Two sequences first, since every residue number below refers to them.

Target, a bacterial VOC family protein (possibly one domain of it): MLAEIMVVDFDPAVRWYGSFFGRPPDRRPMDGLVEWQLTDGGGLQLFRKADCRGGVNVTIAVDDVDAHLATLAERGISGETFDTPSGQLRLATLRDPEGNTITLAQGLQP

Starting binder, a 79-residue minibinder: MKKKKPSILRVKLEDGTEYPVLVFGNLGLLEAIGGYFYEVEAKSRKKLEKKLKKKIKKLLKEGKYKPPSYQAVFVVKSL

Backbone model:
């Protein structure tokens, strides 16, 4: 299953997500469409589409939000963390160049 | 306590709409408009599904629910 992110400015978005994932796309099925494989059954697609800017949100569970943010900061991508009121989750929200939201979520151990 | 493993729970409403919800053990995470998040926790997966359905319906009625577009859950040590 693929999270589909539609962007107006395709090449800058490909560069941003390449930095976000730390690698170029895994596949280019067609012109204006690239993919990163994140699991055996899923990943993220970037798709060029006029007049479809922003509004997509993707949430990815990770094992260490702080470590991922440190790596992303080295690549020029910043985000803010916060813990949920229960103290059970740590979240970090990132914005792509077109205003789409990527949220990293970590289950905290008591 | 055991480590809470992430997974996706698909919550189906009466109209047939399914909403994917990121879940850590029996704790579900819902996103609302404006970047706000809600936690829903229960004692079992079946009870969690019922509570999530109720909360999603409430948030939809209030115009506050921001369903996620993500299709993947994964655990990584680094990106």

The structures and the rankings here all come from computation, and nothing has been tested at the bench. "Ranks higher" or "ranks lower" therefore always means predicted binding, compared with the parent, the best design so far.

The site on the target is mostly strand surface. Its greasy part includes Leu38, Ile60, Ala61, Leu89 and Leu91, with Phe20, Phe21 and His68 from helices at one end. Polar residues lie among and around these: Asn57, Thr59, Thr84, Ser86, Gln88 and Thr103. In the starting model, the binder lays Leu22, Phe24, Leu27, Leu29, Phe37 and Phe74 over the greasy part, while Glu31, Glu39 and Glu41 hydrogen-bond to polar residues. Lys66, in a loop, rests against Asn57, and Leu79, at the binder's C-terminus, reaches Phe20 and His68.

### Mutant 1: F74Y

F74Y, on strand 5 of the binder, ranks level with the parent, so Phe74 stays. The old ring presses on target Leu38 and Ile60. Tyr74 covers these plus Ala3, Gly43 and Val58, and its backbone pairs with Thr59 and Ala61. Probably the swap is neutral because an aromatic ring still fills the same greasy patch.

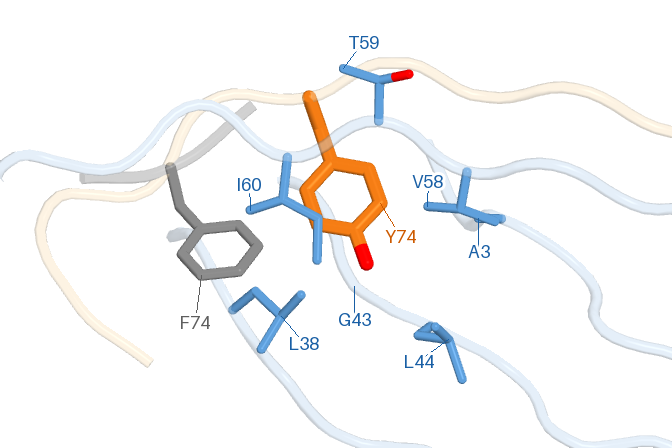
Close-up of F74Y, with the old side chain in gray, the new one in orange and target residues Ala3, Leu38, Gly43, Leu44, Val58, Thr59 and Ile60 in blue. Throughout, dashed lines are the polar contacts of just the one model drawn; only those that persist from model to model count as bonds in the text.

### Mutant 2: K66R + Y70F

Both edits sit in the loop before strand 5, and together they leave the ranking about where it was. The parent is unchanged. Arg66 lies against target Asn57 just as Lys66 does, likely because it keeps the same positive charge and a similar length. Phe70 still meets Val58 and adds Ala3, with backbone pairing to Asn57 and Thr59.

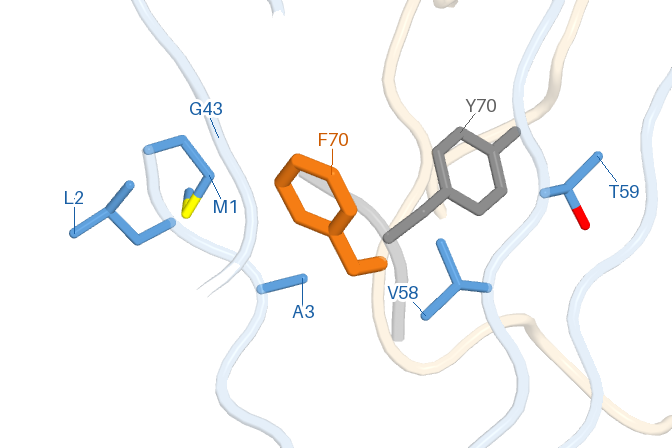
Close-up of Y70F, with target residues Met1, Leu2, Ala3, Gly43, Val58 and Thr59.

### Mutant 3: F37M

F37M, on strand 4, ranks lower and is dropped. Phe37 touches target Phe82, Leu91 and Thr103, whereas Met37 keeps only Leu91. The lost contact with Phe82 is a reasonable suspect, though Lys66 also comes away from Asn57 in this model.

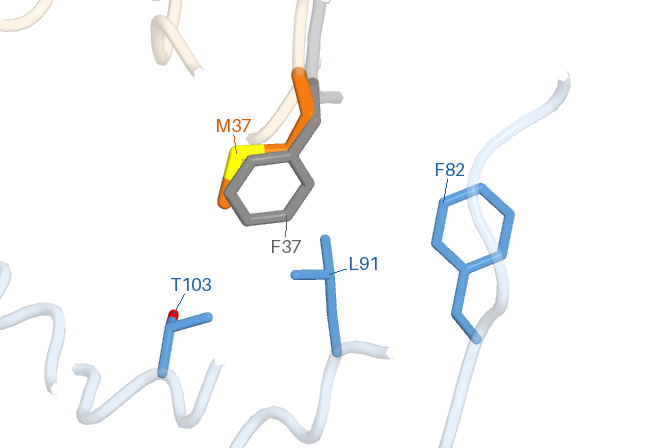
Close-up of F37M, with target residues Phe82, Leu91 and Thr103.

### Mutant 4: Y70L + V76T

Pairing Y70L in the loop with V76T on strand 5 makes no real difference to the rank, and the parent stands. Leu70 trades target Val58 for Ala3. Val76 rests on His68 and hydrogen-bonds to it through its backbone, while Thr76 only grazes that area. On contacts alone a drop would be no surprise, so they don't explain the tie.

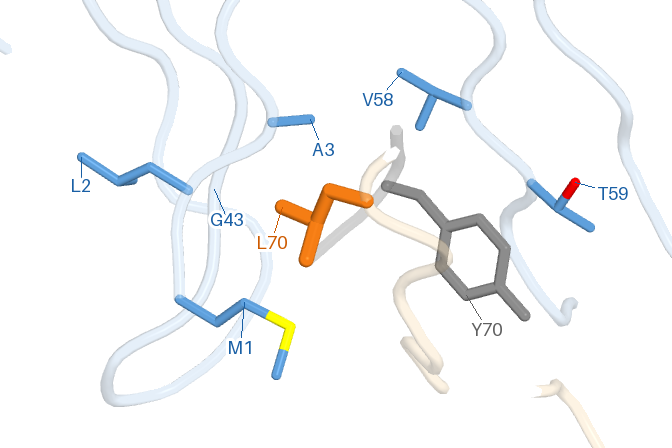
Close-up of Y70L, with target residues Met1, Leu2, Ala3, Gly43, Val58 and Thr59.

### Mutant 5: L27Q

On strand 3, L27Q ranks lower, and Leu27 is kept. Gln27 stays against target Gln88 and Leu89 and even gains a hydrogen bond to Ser86. That bond doesn't rescue it, perhaps because a polar side chain is a poorer partner for greasy Leu89.

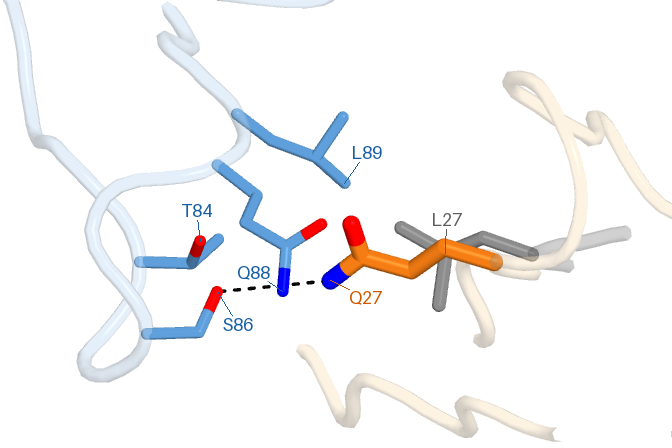
Close-up of L27Q, with target residues Thr84, Ser86, Gln88 and Leu89.

### Mutant 6: P68R + A72L

This mutant joins P68R, in the loop, to A72L, on strand 5. It ranks lower, so neither edit carries over. Arg68 finds no lasting partner on the target. Leu72 reaches Ala3 and its backbone pairs with Thr59, but Lys66 loses Asn57. The contacts don't say which edit does the harm.

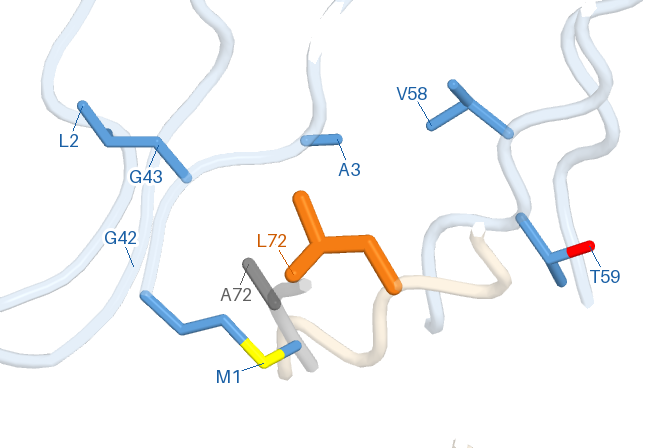
Close-up of A72L, with target residues Met1, Leu2, Ala3, Gly42, Gly43, Val58 and Thr59.

### Mutant 7: K66L

K66L, a single edit in the loop before strand 5, ranks far higher and becomes the new parent. Leu66 still rests on target Asn57, as Lys66 did. Around it, Glu31 moves its hydrogen bond from Asn57 to Thr103, and the backbone of Tyr70 now pairs with Asn57. A likely reason is charge: Asn57 is neutral and gives a lysine nothing to balance, so an uncharged side chain fits better. That also agrees with Arg66 bringing no gain earlier.

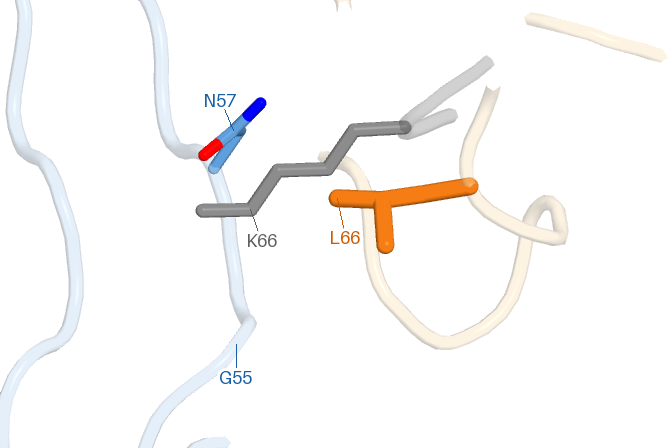
Close-up of K66L, with the old binder laid onto the new pose and target residues Gly55 and Asn57.

### Mutant 8: K4R + L27M + E31L + L79T

Four edits go in together here, and the result ranks lower than the new parent. Arg4 keeps the hydrogen bond to target Gln88. Met27 keeps Leu89 but loses Gln88, and Leu31 gives up hydrogen bonds to Thr59 and Thr103 while still lying against both. The most visible loss is at the C-terminus: Leu79 fills a pocket of Phe20, Phe21, Ile60, Val62 and His68, and Thr79 reaches none of it. A small polar side chain may simply be too short there, but the four effects can't be separated.

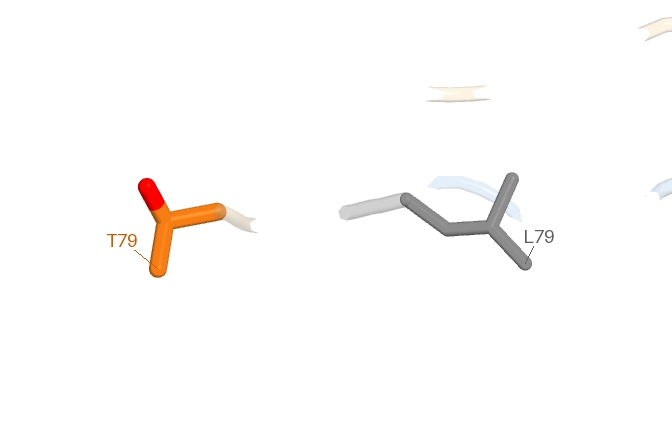
Close-up of L79T, with the old binder laid onto the new pose and no target residue close enough to be drawn.

### Mutant 9: L22A + A32D

With L22A on strand 2 and A32D on strand 3, the design ranks far lower, and the parent stays. Leu22 sits on target Ala61, a contact that Ala22 is probably too small to keep. Nearby, Phe24 lets go of Gln106 and Gly107. Asp32 makes no steady contact, yet its new charge could still matter, so the blame remains shared.

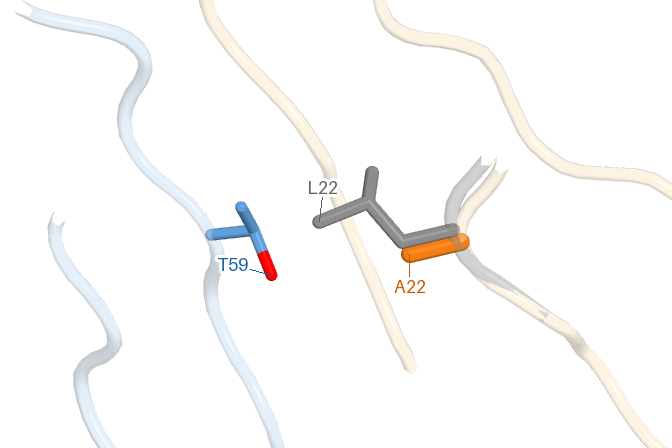
Close-up of L22A, with the old binder laid onto the new pose and target residue Thr59.

### Mutant 10: L22Q + E41I

L22Q on strand 2 plus E41I on strand 4 also ranks far lower and is set aside. Gln22 gains a hydrogen bond to target Thr59 but leaves Ala61, and Phe24 loses Ala61 and Gln106. Ile41 can't replace the hydrogen bond that Glu41 makes to Gln88, since its side chain is purely hydrocarbon. Either edit could account for part of the fall.

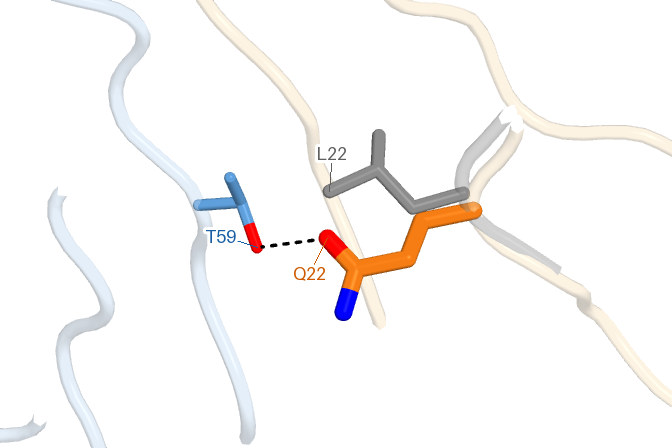
Close-up of L22Q, with the old binder laid onto the new pose and target residue Thr59.

### Mutant 11: E41K + L79A

E41K on strand 4 and L79A at the C-terminus send the rank far down, so the parent holds. Lys41 loses the hydrogen bond to target Gln88. Ala79, probably too small, leaves the pocket around Phe20, Phe21 and His68 empty. The whole pose shifts as well, which makes it harder still to divide the cost.

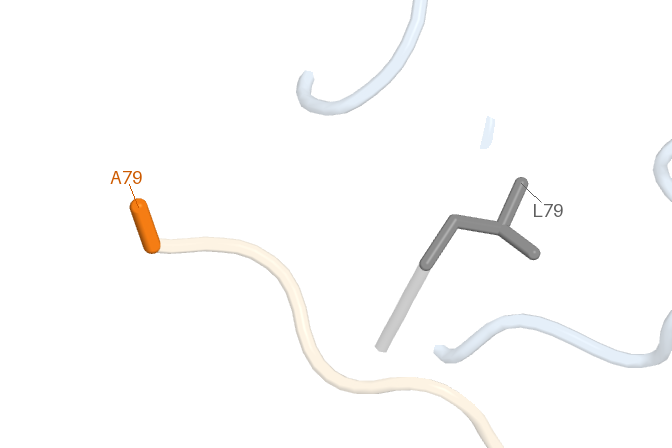
Close-up of L79A, with the old binder laid onto the new pose and no target residue close enough to be drawn.

### Mutant 12: K4R + Y70N

Two loop edits, K4R and Y70N, rank level with the parent and are not kept. Arg4 swaps its hydrogen bond with target Gln88 for a contact with Gln109. Asn70 keeps the backbone pairing with Asn57, and its side chain adds a hydrogen bond to the backbone of Gly55. That polar gain may offset the lost one at position 4.

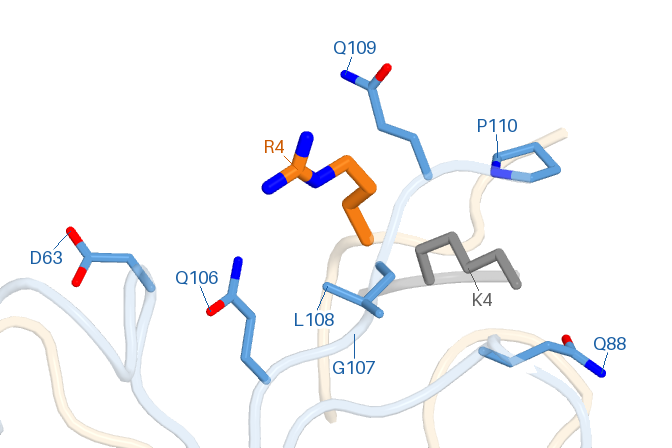
Close-up of K4R, with target residues Asp63, Gln88, Gln106, Gly107, Leu108, Gln109 and Pro110.

### Mutant 13: K3H

K3H, near the binder's N-terminus, changes the rank very little, and Lys3 stays. Lys3 has no steady partner in the parent, while His3 settles against target Gly107 and Gln109. Phe24 drops Gln106 at the same time, so the gain in contact may be partly cancelled.

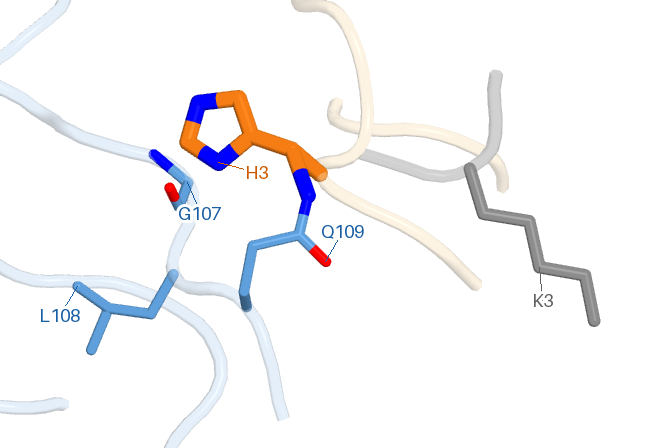
Close-up of K3H, with the old binder laid onto the new pose and target residues Gly107, Leu108 and Gln109.

### Mutant 14: M1Q + E31I

M1Q at the N-terminus and E31I on strand 3 together rank higher, and both enter the parent. Glu31 hydrogen-bonds to target Thr59 and Thr103. Ile31 gives that up, lies against Asn57 and Thr103, and hydrogen-bonds to Asn57 through its backbone. Dropping a charge beside neutral residues may help, but M1Q is not tested apart, even though Gln1 has no steady contact.

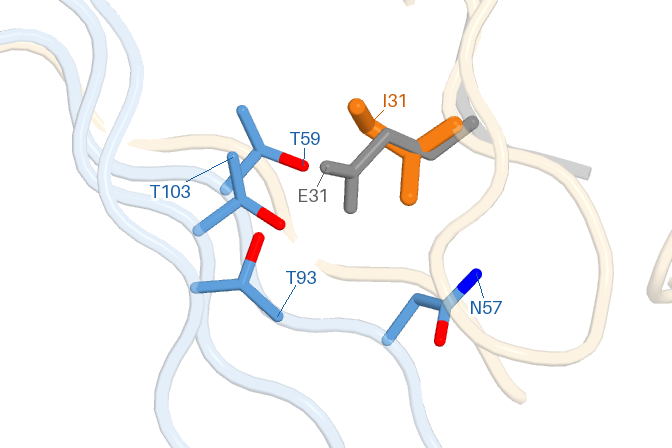
Close-up of E31I, with target residues Asn57, Thr59, Thr93 and Thr103.

### Mutant 15: L27F + F37P + E39D + F74L

This set of four strand edits ranks lower, and the parent is unchanged. Phe27 loses target Leu89. Pro37 holds on to Phe82 and Leu91 but not Thr84 or Pro85. Asp39 keeps its side-chain hydrogen bonds to Thr84 and Ser86 but loses the one to Ser86's backbone, perhaps because it is shorter. Leu74 no longer covers Leu38, Gly43 or Val58. No single edit can be blamed.

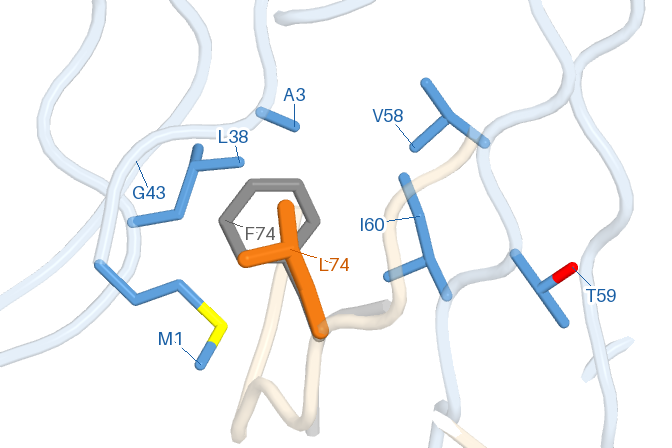
Close-up of F74L, with target residues Met1, Ala3, Leu38, Gly43, Val58, Thr59 and Ile60.

### Mutant 16: K4M + I31L + V75K + L79Y

K4M, I31L, V75K and L79Y combine into a design that ranks lower, so none is carried forward. Met4 loses the hydrogen bond to target Gln88, as expected of a nonpolar side chain. Leu31 loses Asn57, and Lys75 comes away from Ala61. Tyr79 stays on Phe20, Phe21 and His68 and hydrogen-bonds to His68, but leaves Ile60 and Val62. Which loss matters most is unclear.

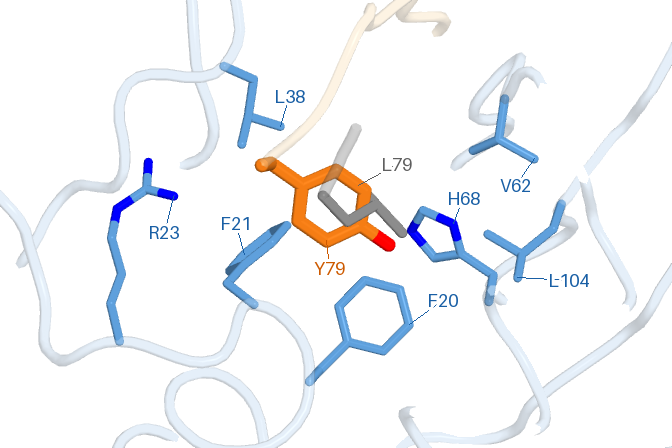
Close-up of L79Y, with target residues Phe20, Phe21, Arg23, Leu38, Val62, His68 and Leu104.

### Mutant 17: K2H + S78N

K2H near the N-terminus and S78N near the C-terminus rank about even with the parent, which stays. Neither His2 nor Asn78 makes a steady contact with the target, and the residues they replace have little or none to lose. That probably explains the tie.

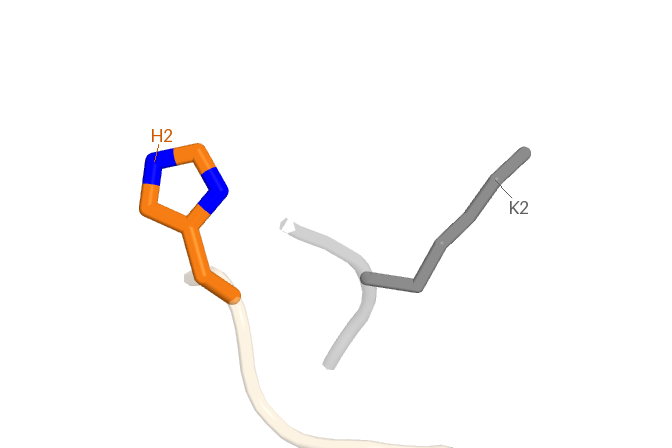
Close-up of K2H, with the old binder laid onto the new pose and no target residue close enough to be drawn.

### Mutant 18: K2H + F37P + Y70Q + K77P

Here K2H, F37P, Y70Q and K77P go in together; the mutant ranks higher and becomes the parent. The backbone of His2 hydrogen-bonds to target Gln109. Pro37 keeps Phe82 and Leu91. Gln70 reaches the backbone of Gly55 with its polar side chain and keeps the pairing with Asn57, and the backbone of Pro77 pairs with Asp63. These contacts may all contribute, but none can be credited alone.

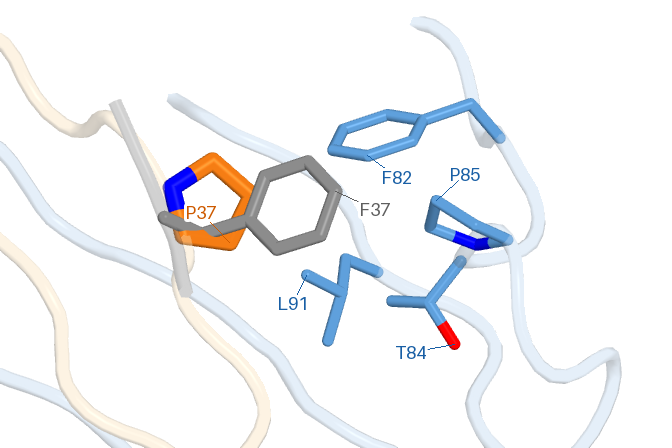
Close-up of F37P, with target residues Phe82, Thr84, Pro85 and Leu91.

### Mutant 19: K3F + L22I

K3F and L22I rank level with the parent, so neither is adopted. Phe3 gives up Lys3's hydrogen bond to the backbone of target Asp63 but spreads over Gly107, Leu108 and Gln109. Ile22 keeps Thr59 and Ala61 and adds Ile60, plausibly because it matches leucine in size and greasiness.

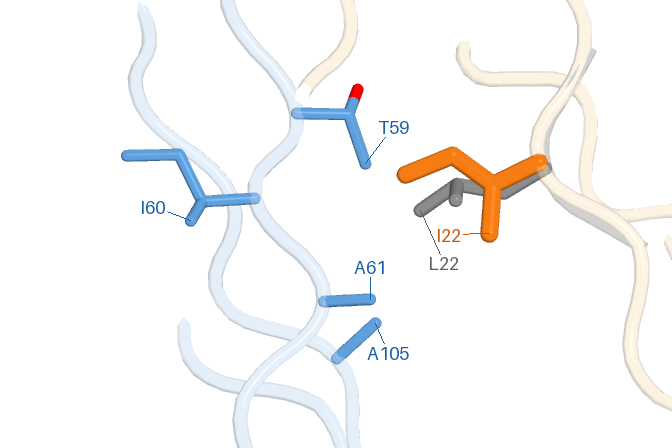
Close-up of L22I, with target residues Thr59, Ile60, Ala61 and Ala105.

### The best design

The best design is the parent that mutant 19 was compared with. It carries K66L, M1Q + E31I, and K2H + F37P + Y70Q + K77P, and it ranks far higher than the starting binder.

Best binder: QHKKKPSILRVKLEDGTEYPVLVFGNLGLLIAIGGYPYEVEAKSRKKLEKKLKKKIKKLLKEGKYLPPSQQAVFVVPSL

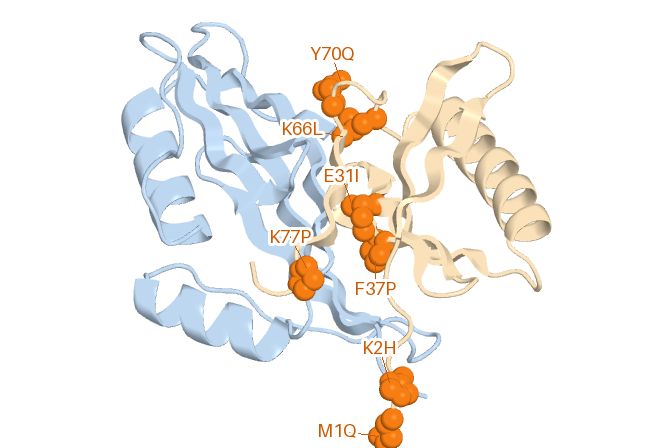
The whole final complex, with the target in pale blue, the binder in pale orange and the side chains that differ from the start as orange spheres.

### What this target wants from a binder

The predictions favor a greasy core with selected polar contacts around it. The clearest lesson is at position 66: beside target Asn57, uncharged leucine is strongly preferred to lysine, and arginine brings no gain. Position 31 seems to follow the same trend, with isoleucine doing well next to Asn57 and Thr103, though that edit arrived with M1Q.

Keep a medium-sized aliphatic residue at 22, against Ala61. Isoleucine is tolerated, while the mutants with alanine or glutamine fall far, each with a second edit on board. Keep leucine at 27, since glutamine alone costs rank, and the mutants with methionine or phenylalanine there also drop. Keep leucine at 79 to fill the pocket around Phe20, Phe21 and His68; every mutant that changes it ranks lower, always in company. At 74 an aromatic ring is the safe choice. At 37, hold on to Phe82: methionine loses it, while proline keeps it and appears in the best design.

For the polar contacts, the models favor glutamate at 41, facing Gln88, and at 39, facing Thr84 and Ser86, although the evidence comes only from combined edits. Position 70 is forgiving, and a polar side chain there can reach the backbone of Gly55. Positions 2 and 3 also tolerate change.

What to avoid, on these predictions, is a positive charge beside Asn57, a polar side chain over Leu89, and a side chain too small to fill the space at 22 or 79. A new hydrogen bond is no guarantee either: Gln27 and Gln22 both gain one, and both mutants rank lower.